# A Tryptophan, an Arginine and a Small Helical Binder

An exposed tryptophan is a gift and a demand. Its broad, flat ring offers a binder a large surface to cover, but the covering residues must suit it. The target here, a polymerase beta nucleotidyltransferase domain-containing protein from Bacteria, presents such a ring on a loop. Nearby lie a positively charged arginine, a tyrosine and a short run rich in prolines.

The binder is a minibinder of 88 residues. All structures and binding outcomes below are computed estimates, not measurements, and only experiments could confirm them.

Target sequence: MVAQEIRDIVSRFVEVVASRGIHIDKTMLYGSFATGTQTPDSDLDIAVISCDFGRDRYTEGKMLMQIAWRIDSRLHPVPVSIDSYMNDTWIPLIYEIREHGVEVS

Starting binder sequence: NEYEAIKKVHETVKKIIKLLKKLEKADKKGEKKIANEIDETLKEFVQEFKGNEKILKYFFKLLKKEMDKEKFSPAIQAMFYRWGFFPQ

Modelled complex:
């Protein structure tokens, strides 16, 4: 079960991303916070799943990180296209998110 | 054939590692150009082997192994992870 503090941080992040005109289809927490193995030094690993992602990973990732850094230094977002999330389980991250991830928005 | 596919995997991983090494020394304009070249290289490889899950899994396994050997700077590692292929 994901702590309310973490849900609040993710909610604030998602609001800012959406305010930039990005349609967020799903937000998935993965990594140590999703499995309950986090330490005080753990990053908040989140995947932002959107039909608006997949065209320019460099720019998309940089934009998400710039937003995240202003909200909480632990946030570590990655952009994922909805098509890749649905179909590309041969990508290690996609497999991890689908097997062990927790939806948080 | 499988021999040619495996050869292409190794060639492609080697190319991506070389581009990441160039990225470590790039300025801002070079950074975006090289990052786009890596992304296009990945897209072309994935398209060529679309439907061949065994080759695609081997590719990402080998890419991760070679990435881990190279001890890239934290900035390069962070950029690579933001592309969304590997959990940290």
């Amino acid at each position: 079960m994901v702590a309310q503090e973490i849900r609040d941080i993710v909610s604030r992040f998602v609001e800012v991303v959406a305010s930039r005109g990005i349609h967020i289809d799903k937000t998935m927490l993965y990594g140590s916070f999703a499995t309950g193995t986090q330490t005080p030094d753990s990053d908040l690993d989140i995947a932002v799943i959107s039909c608006d992602f997949g065209r320019d990973r460099y720019t998309e990732g940089k934009m998400l990180m710039q937003i995240a850094w202003r909200i909480d230094s632990r946030l570590h977002p990655v952009p994922v296209s909805i098509d890749s999330y649905m179909n590309d389980t041969w990508i290690p991250l996609i497999y991890e998110i689908r097997e062990h991830g927790v939806e948080v928005s | 054939n499988e021999y040619e596919a495996i050869k292409k995997v190794h060639e492609t991983v080697k190319k991506i590692i070389k581009l990441l090494k160039k990225l470590e020394k790039a300025d801002k304009k070079g950074e975006k150009k090289i990052a786009n070249e890596i992304d296009e290289t990945l897209k072309e490889f994935v398209q060529e082997f679309k439907g061949n899950e065994k080759i695609l899994k081997y590719f990402f396994k080998l890419l991760k192994k070679e990435m881990d050997k190279e001890k890239f700077s934290p900035a390069i590692q962070a950029m690579f992870y933001r592309w969304g292929f590997f959990p940290q």

In the starting model, the target's Trp90 is covered by Val46 from the binder's helix 2 and by Glu53, Leu56, Lys57 and Phe60 from helix 3. The target's Arg57 meets Asp39 on helix 2, Trp83 on helix 4 and Phe85 in the loop that follows. Helix 2 also supplies Glu31, Lys32 and Ala35 against the target's Tyr58. The binder's last residues, Phe86 to Gln88, run along the target's Pro92, Leu93, Glu96 and His76.

Each trial changes one or two residues of the running best, the most favorable design so far, and is compared with it.

## 1. Asp39→Tyr and Lys43→Leu

Both swaps fall on the binder's helix 2, and together they leave predicted binding sharply reduced. In the running best, Asp39 forms a salt bridge with the target's Arg57, while Lys43 has only slight contact with Gly54 and Arg55. The variant's modelled pose is too uncertain to show what replaces them. Losing the negative charge opposite Arg57 is a likely cause, though the pair cannot be separated here. The running best stays as it was.

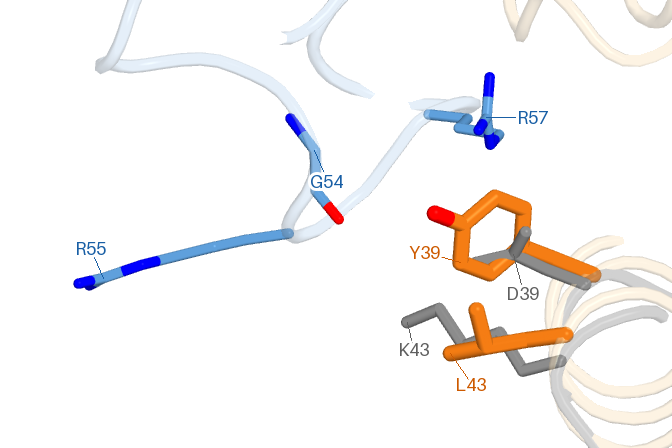
Asp39→Tyr and Lys43→Leu, with the old side chains gray, the new ones orange and the target's Gly54, Arg55 and Arg57 blue. Throughout, dashed lines are the polar contacts of just the one model drawn; the description keeps to bonds found in a majority of the models.

## 2. Arg82→Phe and Phe86→Pro

One swap is on helix 4 and the other in the loop after it; with both in place, predicted binding is reduced. Arg82 had rested against the target's Gly61 and Met65. Phe82 touches Tyr58 and Gly61 instead, and its backbone hydrogen-bonds to Arg57. Pro86 keeps contact with Pro92 and adds Leu93. Elsewhere, Tyr81 reaches His76 and Gly84 gains a backbone pairing with Leu93, but Trp83 loses its contact and backbone hydrogen bond to Arg57, and Phe85 also leaves Arg57. That weaker cover of Arg57 may outweigh the gains. Neither swap is carried forward.

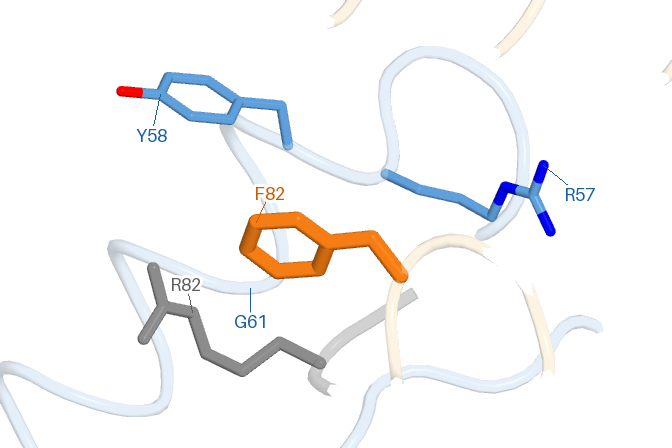
Arg82→Phe, with the old binder laid onto the new pose and the target's Arg57, Tyr58 and Gly61 drawn.

## 3. Asp39→Asn

This swap returns to helix 2 and changes Asp39 alone; it comes out far behind in the prediction. Asparagine is nearly the same size as aspartate but carries no charge, so it cannot form the salt bridge that Asp39 makes with the target's Arg57. The new pose is not settled enough to read, yet the result suggests that the charge itself matters here. Asp39 remains in the running best.

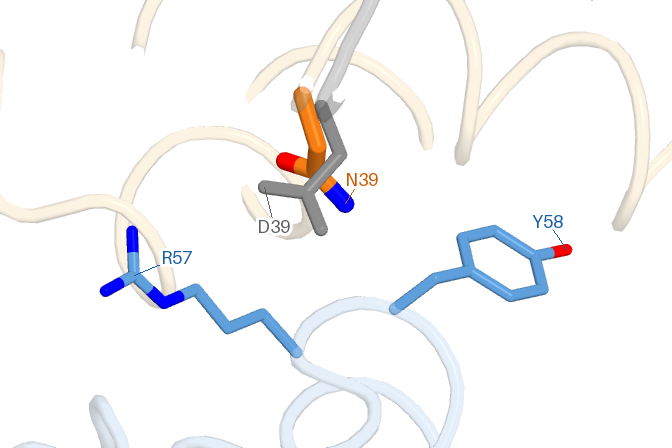
Asp39→Asn, with the target's Arg57 and Tyr58 drawn.

## 4. Glu53→Val

On helix 3, valine takes the place of Glu53, and predicted binding is sharply reduced. Glu53 lies against the target's Trp90. A greasy side chain might seem a natural partner for that ring, but the model gives no dependable placement for Val53. The old contact alone does not explain so large a drop; the loss of a negative charge is one possibility. Glu53 is kept.

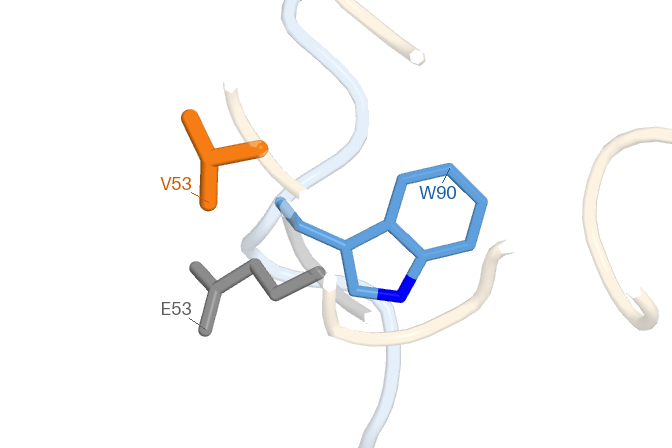
Glu53→Val, with the target's Trp90 drawn.

## 5. Gln88→Tyr

The swap is at the binder's last residue, and the variant falls far behind the running best in the prediction. Gln88 hydrogen-bonds to the target's His76. No trustworthy position emerges for Tyr88, so its own contacts cannot be described. Tyrosine can also hydrogen-bond, but it is bulkier and more rigid, and it may not fit where glutamine does. The running best keeps Gln88.

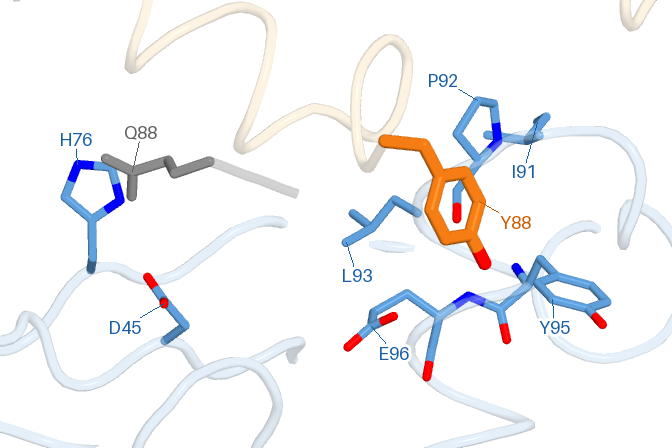
Gln88→Tyr, laid onto the earlier design's pose, with the target's Asp45, His76, Ile91, Pro92, Leu93, Tyr95 and Glu96 drawn.

## 6. Leu56→Arg and Pro87→Trp

These swaps join a helix 3 position to one in the final loop, and predicted binding is much reduced. Leu56 gives the target's Trp90 a greasy neighbor, while Pro87 touches Pro92, Leu93 and Glu96. Neither replacement has a reliable modelled position. Arginine brings charge to a greasy contact and tryptophan brings bulk to a compact one; either could be at fault, and the trial cannot say which. Both original residues stay.

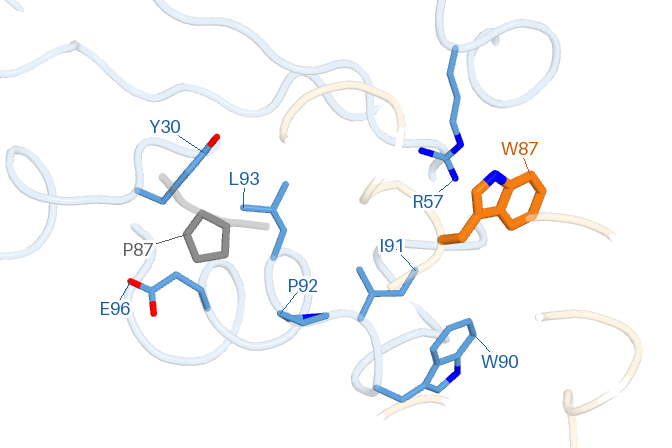
Pro87→Trp, laid onto the earlier design's pose, with the target's Tyr30, Arg57, Trp90, Ile91, Pro92, Leu93 and Glu96 drawn.

## 7. Glu53→Arg

Position 53 on helix 3 changes again, this time from acid to base, and the variant comes out far behind in the prediction. Glu53's contact with the target's Trp90 has no readable successor, because the new pose is uncertain. Valine removed the negative charge at this position and arginine reverses it; both results fit a preference for an acid, though the contacts do not show why. Glu53 stays.

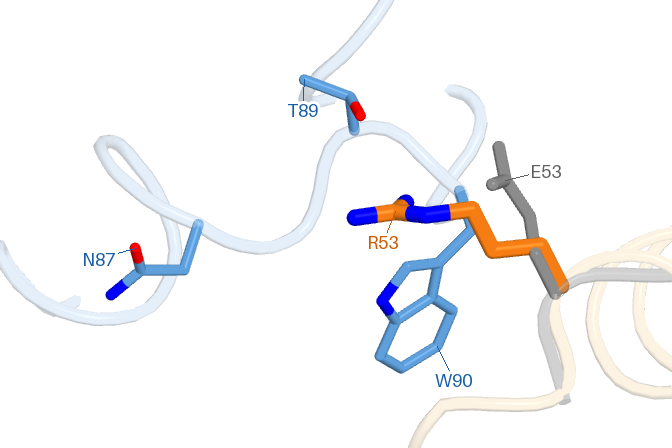
Glu53→Arg, laid onto the earlier design's pose, with the target's Asn87, Thr89 and Trp90 drawn.

## 8. Asn36→Asp

On helix 2, Asn36 gains a negative charge, and predicted binding is improved. The local picture would not suggest it: Asn36 had only a marginal contact with the target's Asp56, and Asp36 sets like charge near like. Elsewhere, the side chain of the binder's Lys43 now hydrogen-bonds to the backbone of Gly54. That new bond may help, but the contacts explain the gain only in part. Asp36 is carried forward in the running best.

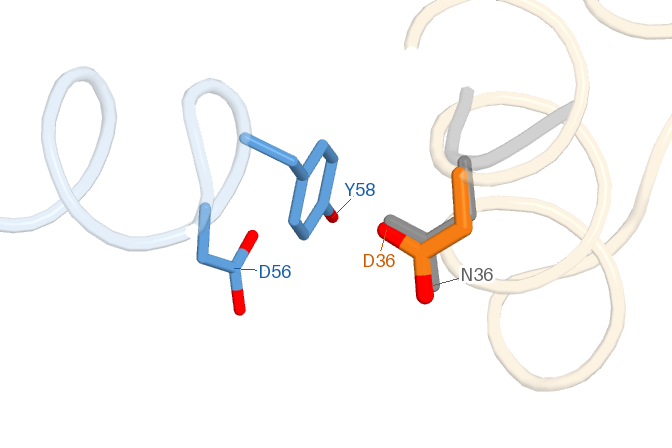
Asn36→Asp, with the target's Asp56 and Tyr58 drawn.

## 9. Arg82→Met

Helix 4 is altered at Arg82, now without a partner swap, and predicted binding is sharply reduced. Locally, contact grows: Arg82 touched the target's Met65, whereas Met82 reaches Gly61, Lys62 and Met65. The losses lie elsewhere, where Asp39 no longer rests against Arg57 and Lys43 gives up a hydrogen bond to the backbone of Arg55. These may account for the drop, though why a swap at 82 should cause them is unclear. Arg82 is retained.

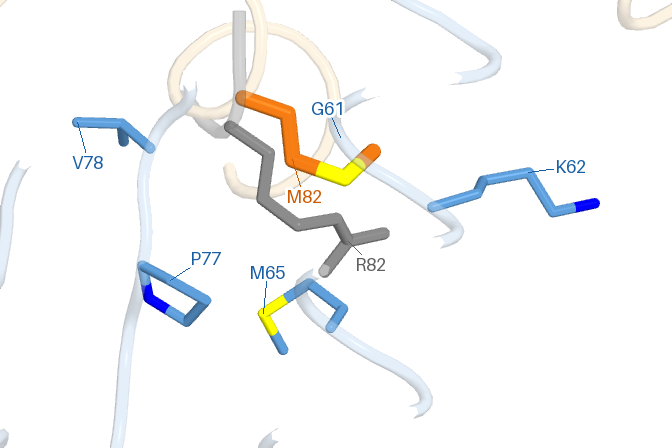
Arg82→Met, with the target's Gly61, Lys62, Met65, Pro77 and Val78 drawn.

## 10. Lys57→Arg

One basic residue replaces another on helix 3, and the variant comes out ahead in the prediction. Both the binder's Lys57 and its replacement, Arg57, lie against the target's Trp90, so the list of contacts is the same. Arginine keeps the positive charge but ends in a flat, wider group, which may suit a broad aromatic ring better. The running best now carries Arg57 as well as Asp36.

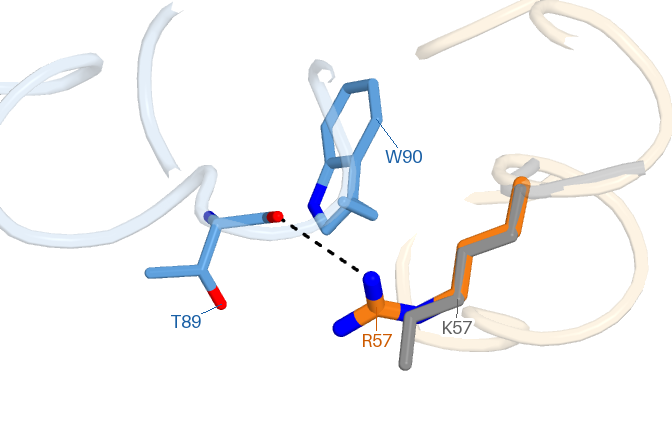
Lys57→Arg, with the target's Thr89 and Trp90 drawn.

## 11. Phe85→Trp

In the loop after helix 4, one aromatic residue gives way to a larger one, and predicted binding is reduced. Trp85 keeps everything Phe85 had: contact with the target's Arg57 and Ile91, and a backbone pairing with Leu93. However, Lys43 loses its hydrogen bond to the backbone of Gly54, and Phe60 loses touch with Ile91. The extra bulk may disturb its surroundings. Phe85 stays for now.

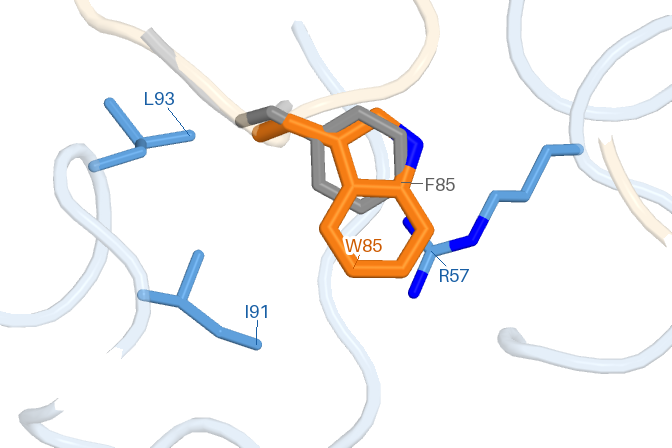
Phe85→Trp, with the target's Arg57, Ile91 and Leu93 drawn.

## 12. Trp83→Met and Phe85→Trp

The same loop swap is now paired with one at the end of helix 4, and predicted binding is improved. Met83 keeps Trp83's contact with the target's Arg57 and its backbone hydrogen bond to that residue, and Trp85 again matches Phe85's contacts. In addition, Lys32 hydrogen-bonds to Thr59, and Gly84 adds a backbone hydrogen bond to Arg57. Since Trp85 alone did less well, its benefit seems to depend on Met83, whose slimmer side chain may leave more room. Met83 has not been tried alone. Both swaps join the running best.

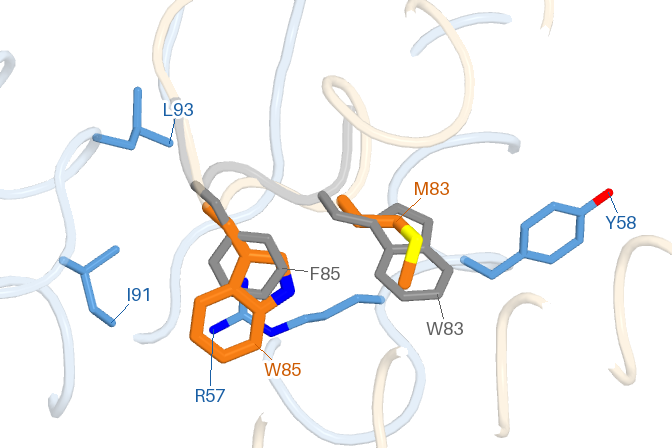
Trp83→Met and Phe85→Trp, with the target's Arg57, Tyr58, Ile91 and Leu93 drawn.

## 13. Val46→Met

A longer greasy side chain replaces Val46 on helix 2, leaving predicted binding essentially unchanged. Met46 covers the target's Trp90 as Val46 did, and the binder's Arg57 gains a side-chain hydrogen bond to the backbone of Thr89. That extra bond brings no clear predicted benefit. Both residues are uncharged and greasy, which may be why the ring accepts either. Val46 is kept.

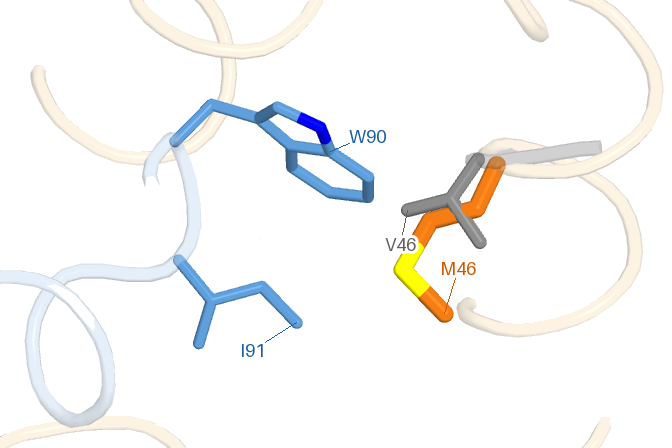
Val46→Met, with the target's Trp90 and Ile91 drawn.

## 14. Trp85→Val

The loop's Trp85 shrinks to valine, and the variant comes out far behind in the prediction. Val85 keeps the backbone pairing with the target's Leu93 but loses contact with Arg57 and Ile91. The backbone hydrogen bonds from Met83 and Gly84 to Arg57 disappear too. Valine is probably too small to cover what the aromatic ring covered. Trp85 stays.

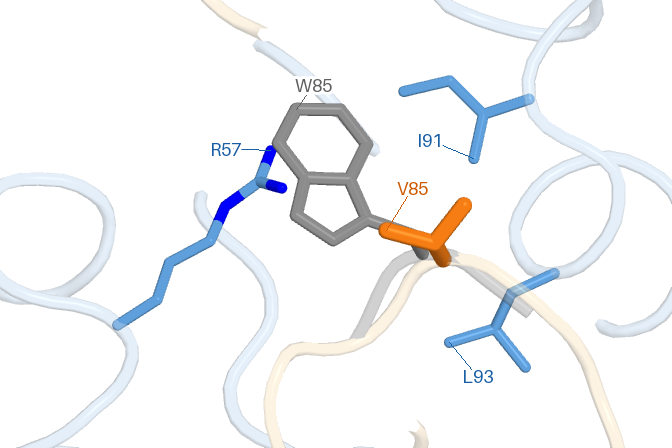
Trp85→Val, with the target's Arg57, Ile91 and Leu93 drawn.

## 15. Ile76→Ala and Arg82→Met

Both swaps are on helix 4, and predicted binding is about the same as before. Position 76 has no lasting contact with the target in either form. Met82 touches Tyr58, Gly61, Lys62 and Met65, where Arg82 met only Gly61 and Met65, while Met79 lets go of Tyr58. Met82 did far worse in an earlier background, so its effect seems to depend on the rest of the binder; the contacts do not show how. The running best is not changed.

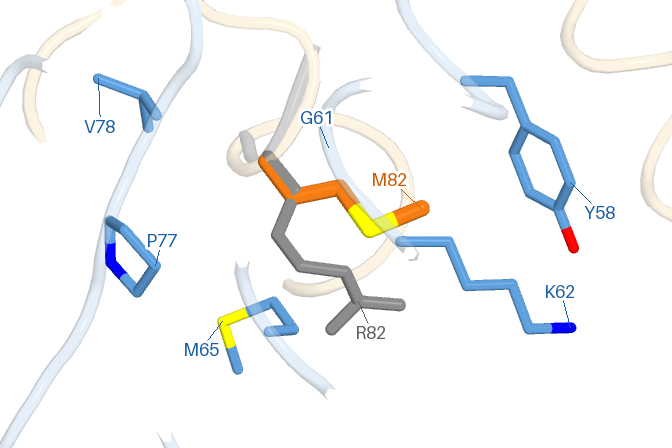
Arg82→Met, with the target's Tyr58, Gly61, Lys62, Met65, Pro77 and Val78 drawn.

## 16. Lys28→Asp

This swap reverses a charge on helix 2, and the prediction barely moves. Neither Lys28 nor Asp28 has a steady contact with the target. With no close partner, even a reversed charge probably has little to act on. Lys28 remains.

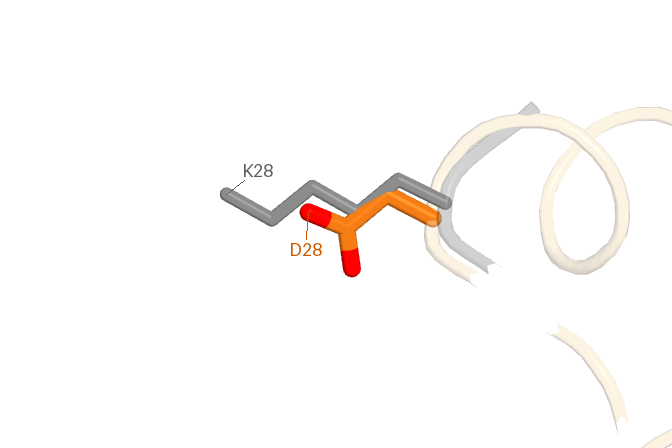
Lys28→Asp, where no target residue is close enough to be drawn.

## 17. Trp85→Arg

The loop position now receives a long, charged side chain, and predicted binding is sharply reduced. Arg85 keeps the backbone pairing with the target's Leu93 and touches Trp90 and Ile91, but not Arg57. Gln88 gains contact with His76, while Glu31 leaves Tyr58, Lys32 loses its hydrogen bond to Thr59 and Asp39 no longer rests against Arg57. A positive charge is a poor substitute for an aromatic ring beside the target's own arginine, which may explain the drop. Trp85 is kept.

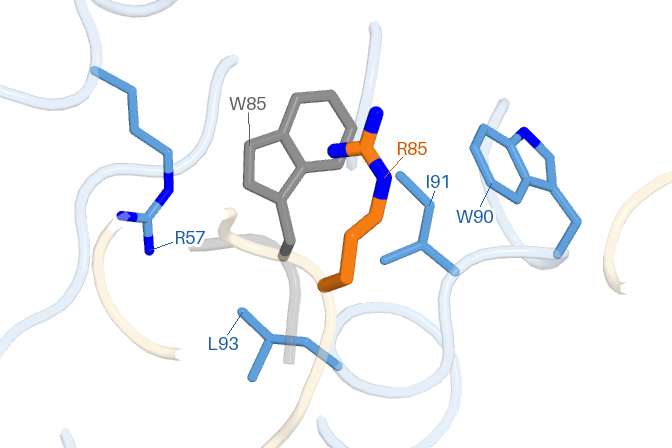
Trp85→Arg, with the target's Arg57, Trp90, Ile91 and Leu93 drawn.

## 18. Lys54→Ala

Here a long basic side chain on helix 3 is cut back to alanine, with no real change in predicted binding. Position 54 has no steady contact with the target before or after, although its neighbor Glu53 does. Removing a side chain that faces no partner would be expected to cost little. Lys54 stays.

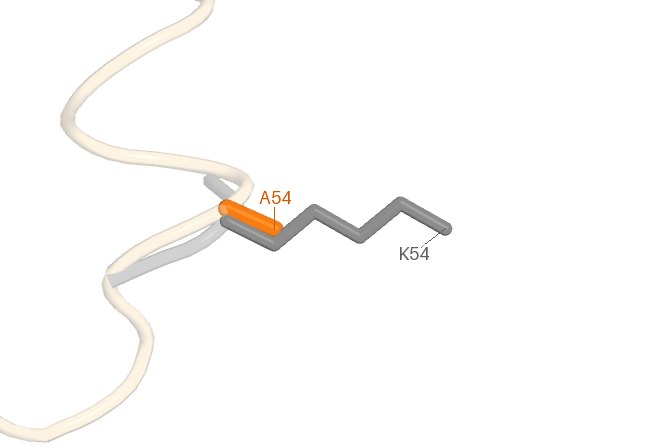
Lys54→Ala, where no target residue is close enough to be drawn.

## 19. Val46→Glu and Arg82→Met

Helix 2 and helix 4 change together, and the variant falls far behind in the prediction. Glu46 touches the target's Trp90 and Ile91, and Met82 again reaches Tyr58, Gly61, Lys62 and Met65. Lys50 gains contact with Trp90, and Leu56 with Pro92. Against this, Lys32 loses its hydrogen bond to Thr59, Asp39 its contact with Arg57, and Lys43 its hydrogen bond to the backbone of Arg55; Lys43 now sits near Arg57, like charge beside like. A charged residue in Val46's greasy place is a plausible cause, but the pairing leaves this unproven. Neither swap is kept.

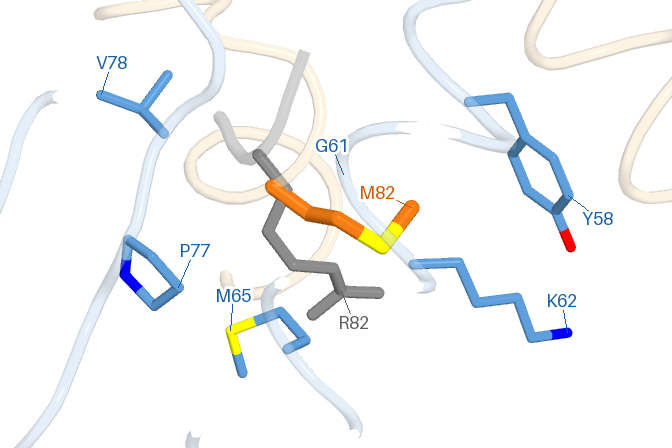
Arg82→Met, with the target's Tyr58, Gly61, Lys62, Met65, Pro77 and Val78 drawn.

## The overall best

The best design is the one reached with Met83 and Trp85. It differs from the start by four swaps, Asn36→Asp, Lys57→Arg, Trp83→Met and Phe85→Trp, and its predicted binding is greatly improved over the starting design's.

Final binder sequence: NEYEAIKKVHETVKKIIKLLKKLEKADKKGEKKIADEIDETLKEFVQEFKGNEKILRYFFKLLKKEMDKEKFSPAIQAMFYRMGWFPQ

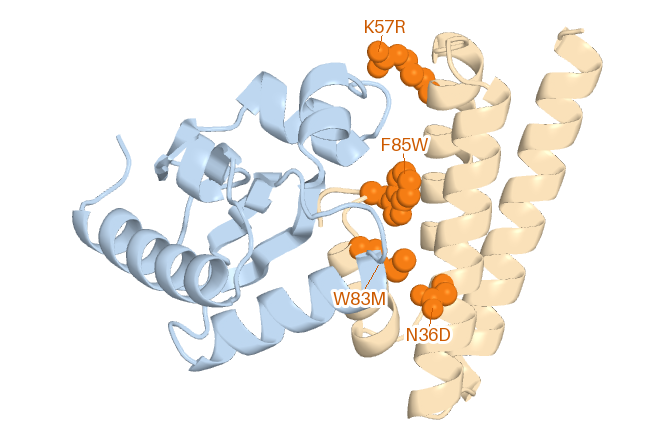
The whole final complex, with the target pale blue, the binder pale orange and the side chains that differ from the start shown as orange spheres.

## What this target wants from a binder

The predictions favor a binder that answers two neighboring features, the target's Arg57 and its Trp90. For Arg57, they favor an acid at binder position 39: even the near-twin asparagine does far worse. They also favor a large aromatic residue at 85, since valine and arginine both fail badly there. Tryptophan at 85 is favored over phenylalanine only alongside Met83, so these two positions are best designed together.

Around Trp90, each position has its own preference. Position 46 accepts valine or methionine; glutamate looks risky, though it was tried only beside another swap. Position 57 favors arginine over lysine. Position 53 favors glutamate over both valine and arginine, a reminder that a greasy ring does not always call for a greasy partner.

At the edges, glutamine at 88, which bonds to His76, is favored over tyrosine. Aspartate at 36 is favored over asparagine, for reasons the contacts only partly reveal. Arg82 is the safer choice, but methionine's results there vary with the background. The swaps at 43, 56, 86 and 87 were tried only in pairs, so their separate effects remain open; keeping the original residues is the cautious course.

Positions 28 and 54, which have no steady contact with the target, tolerate change without apparent predicted cost. What the predictions most advise against is removing the acid that faces Arg57, shrinking or charging the aromatic residue at 85, and judging a swap by its own contacts alone, because several losses appear elsewhere in the interface.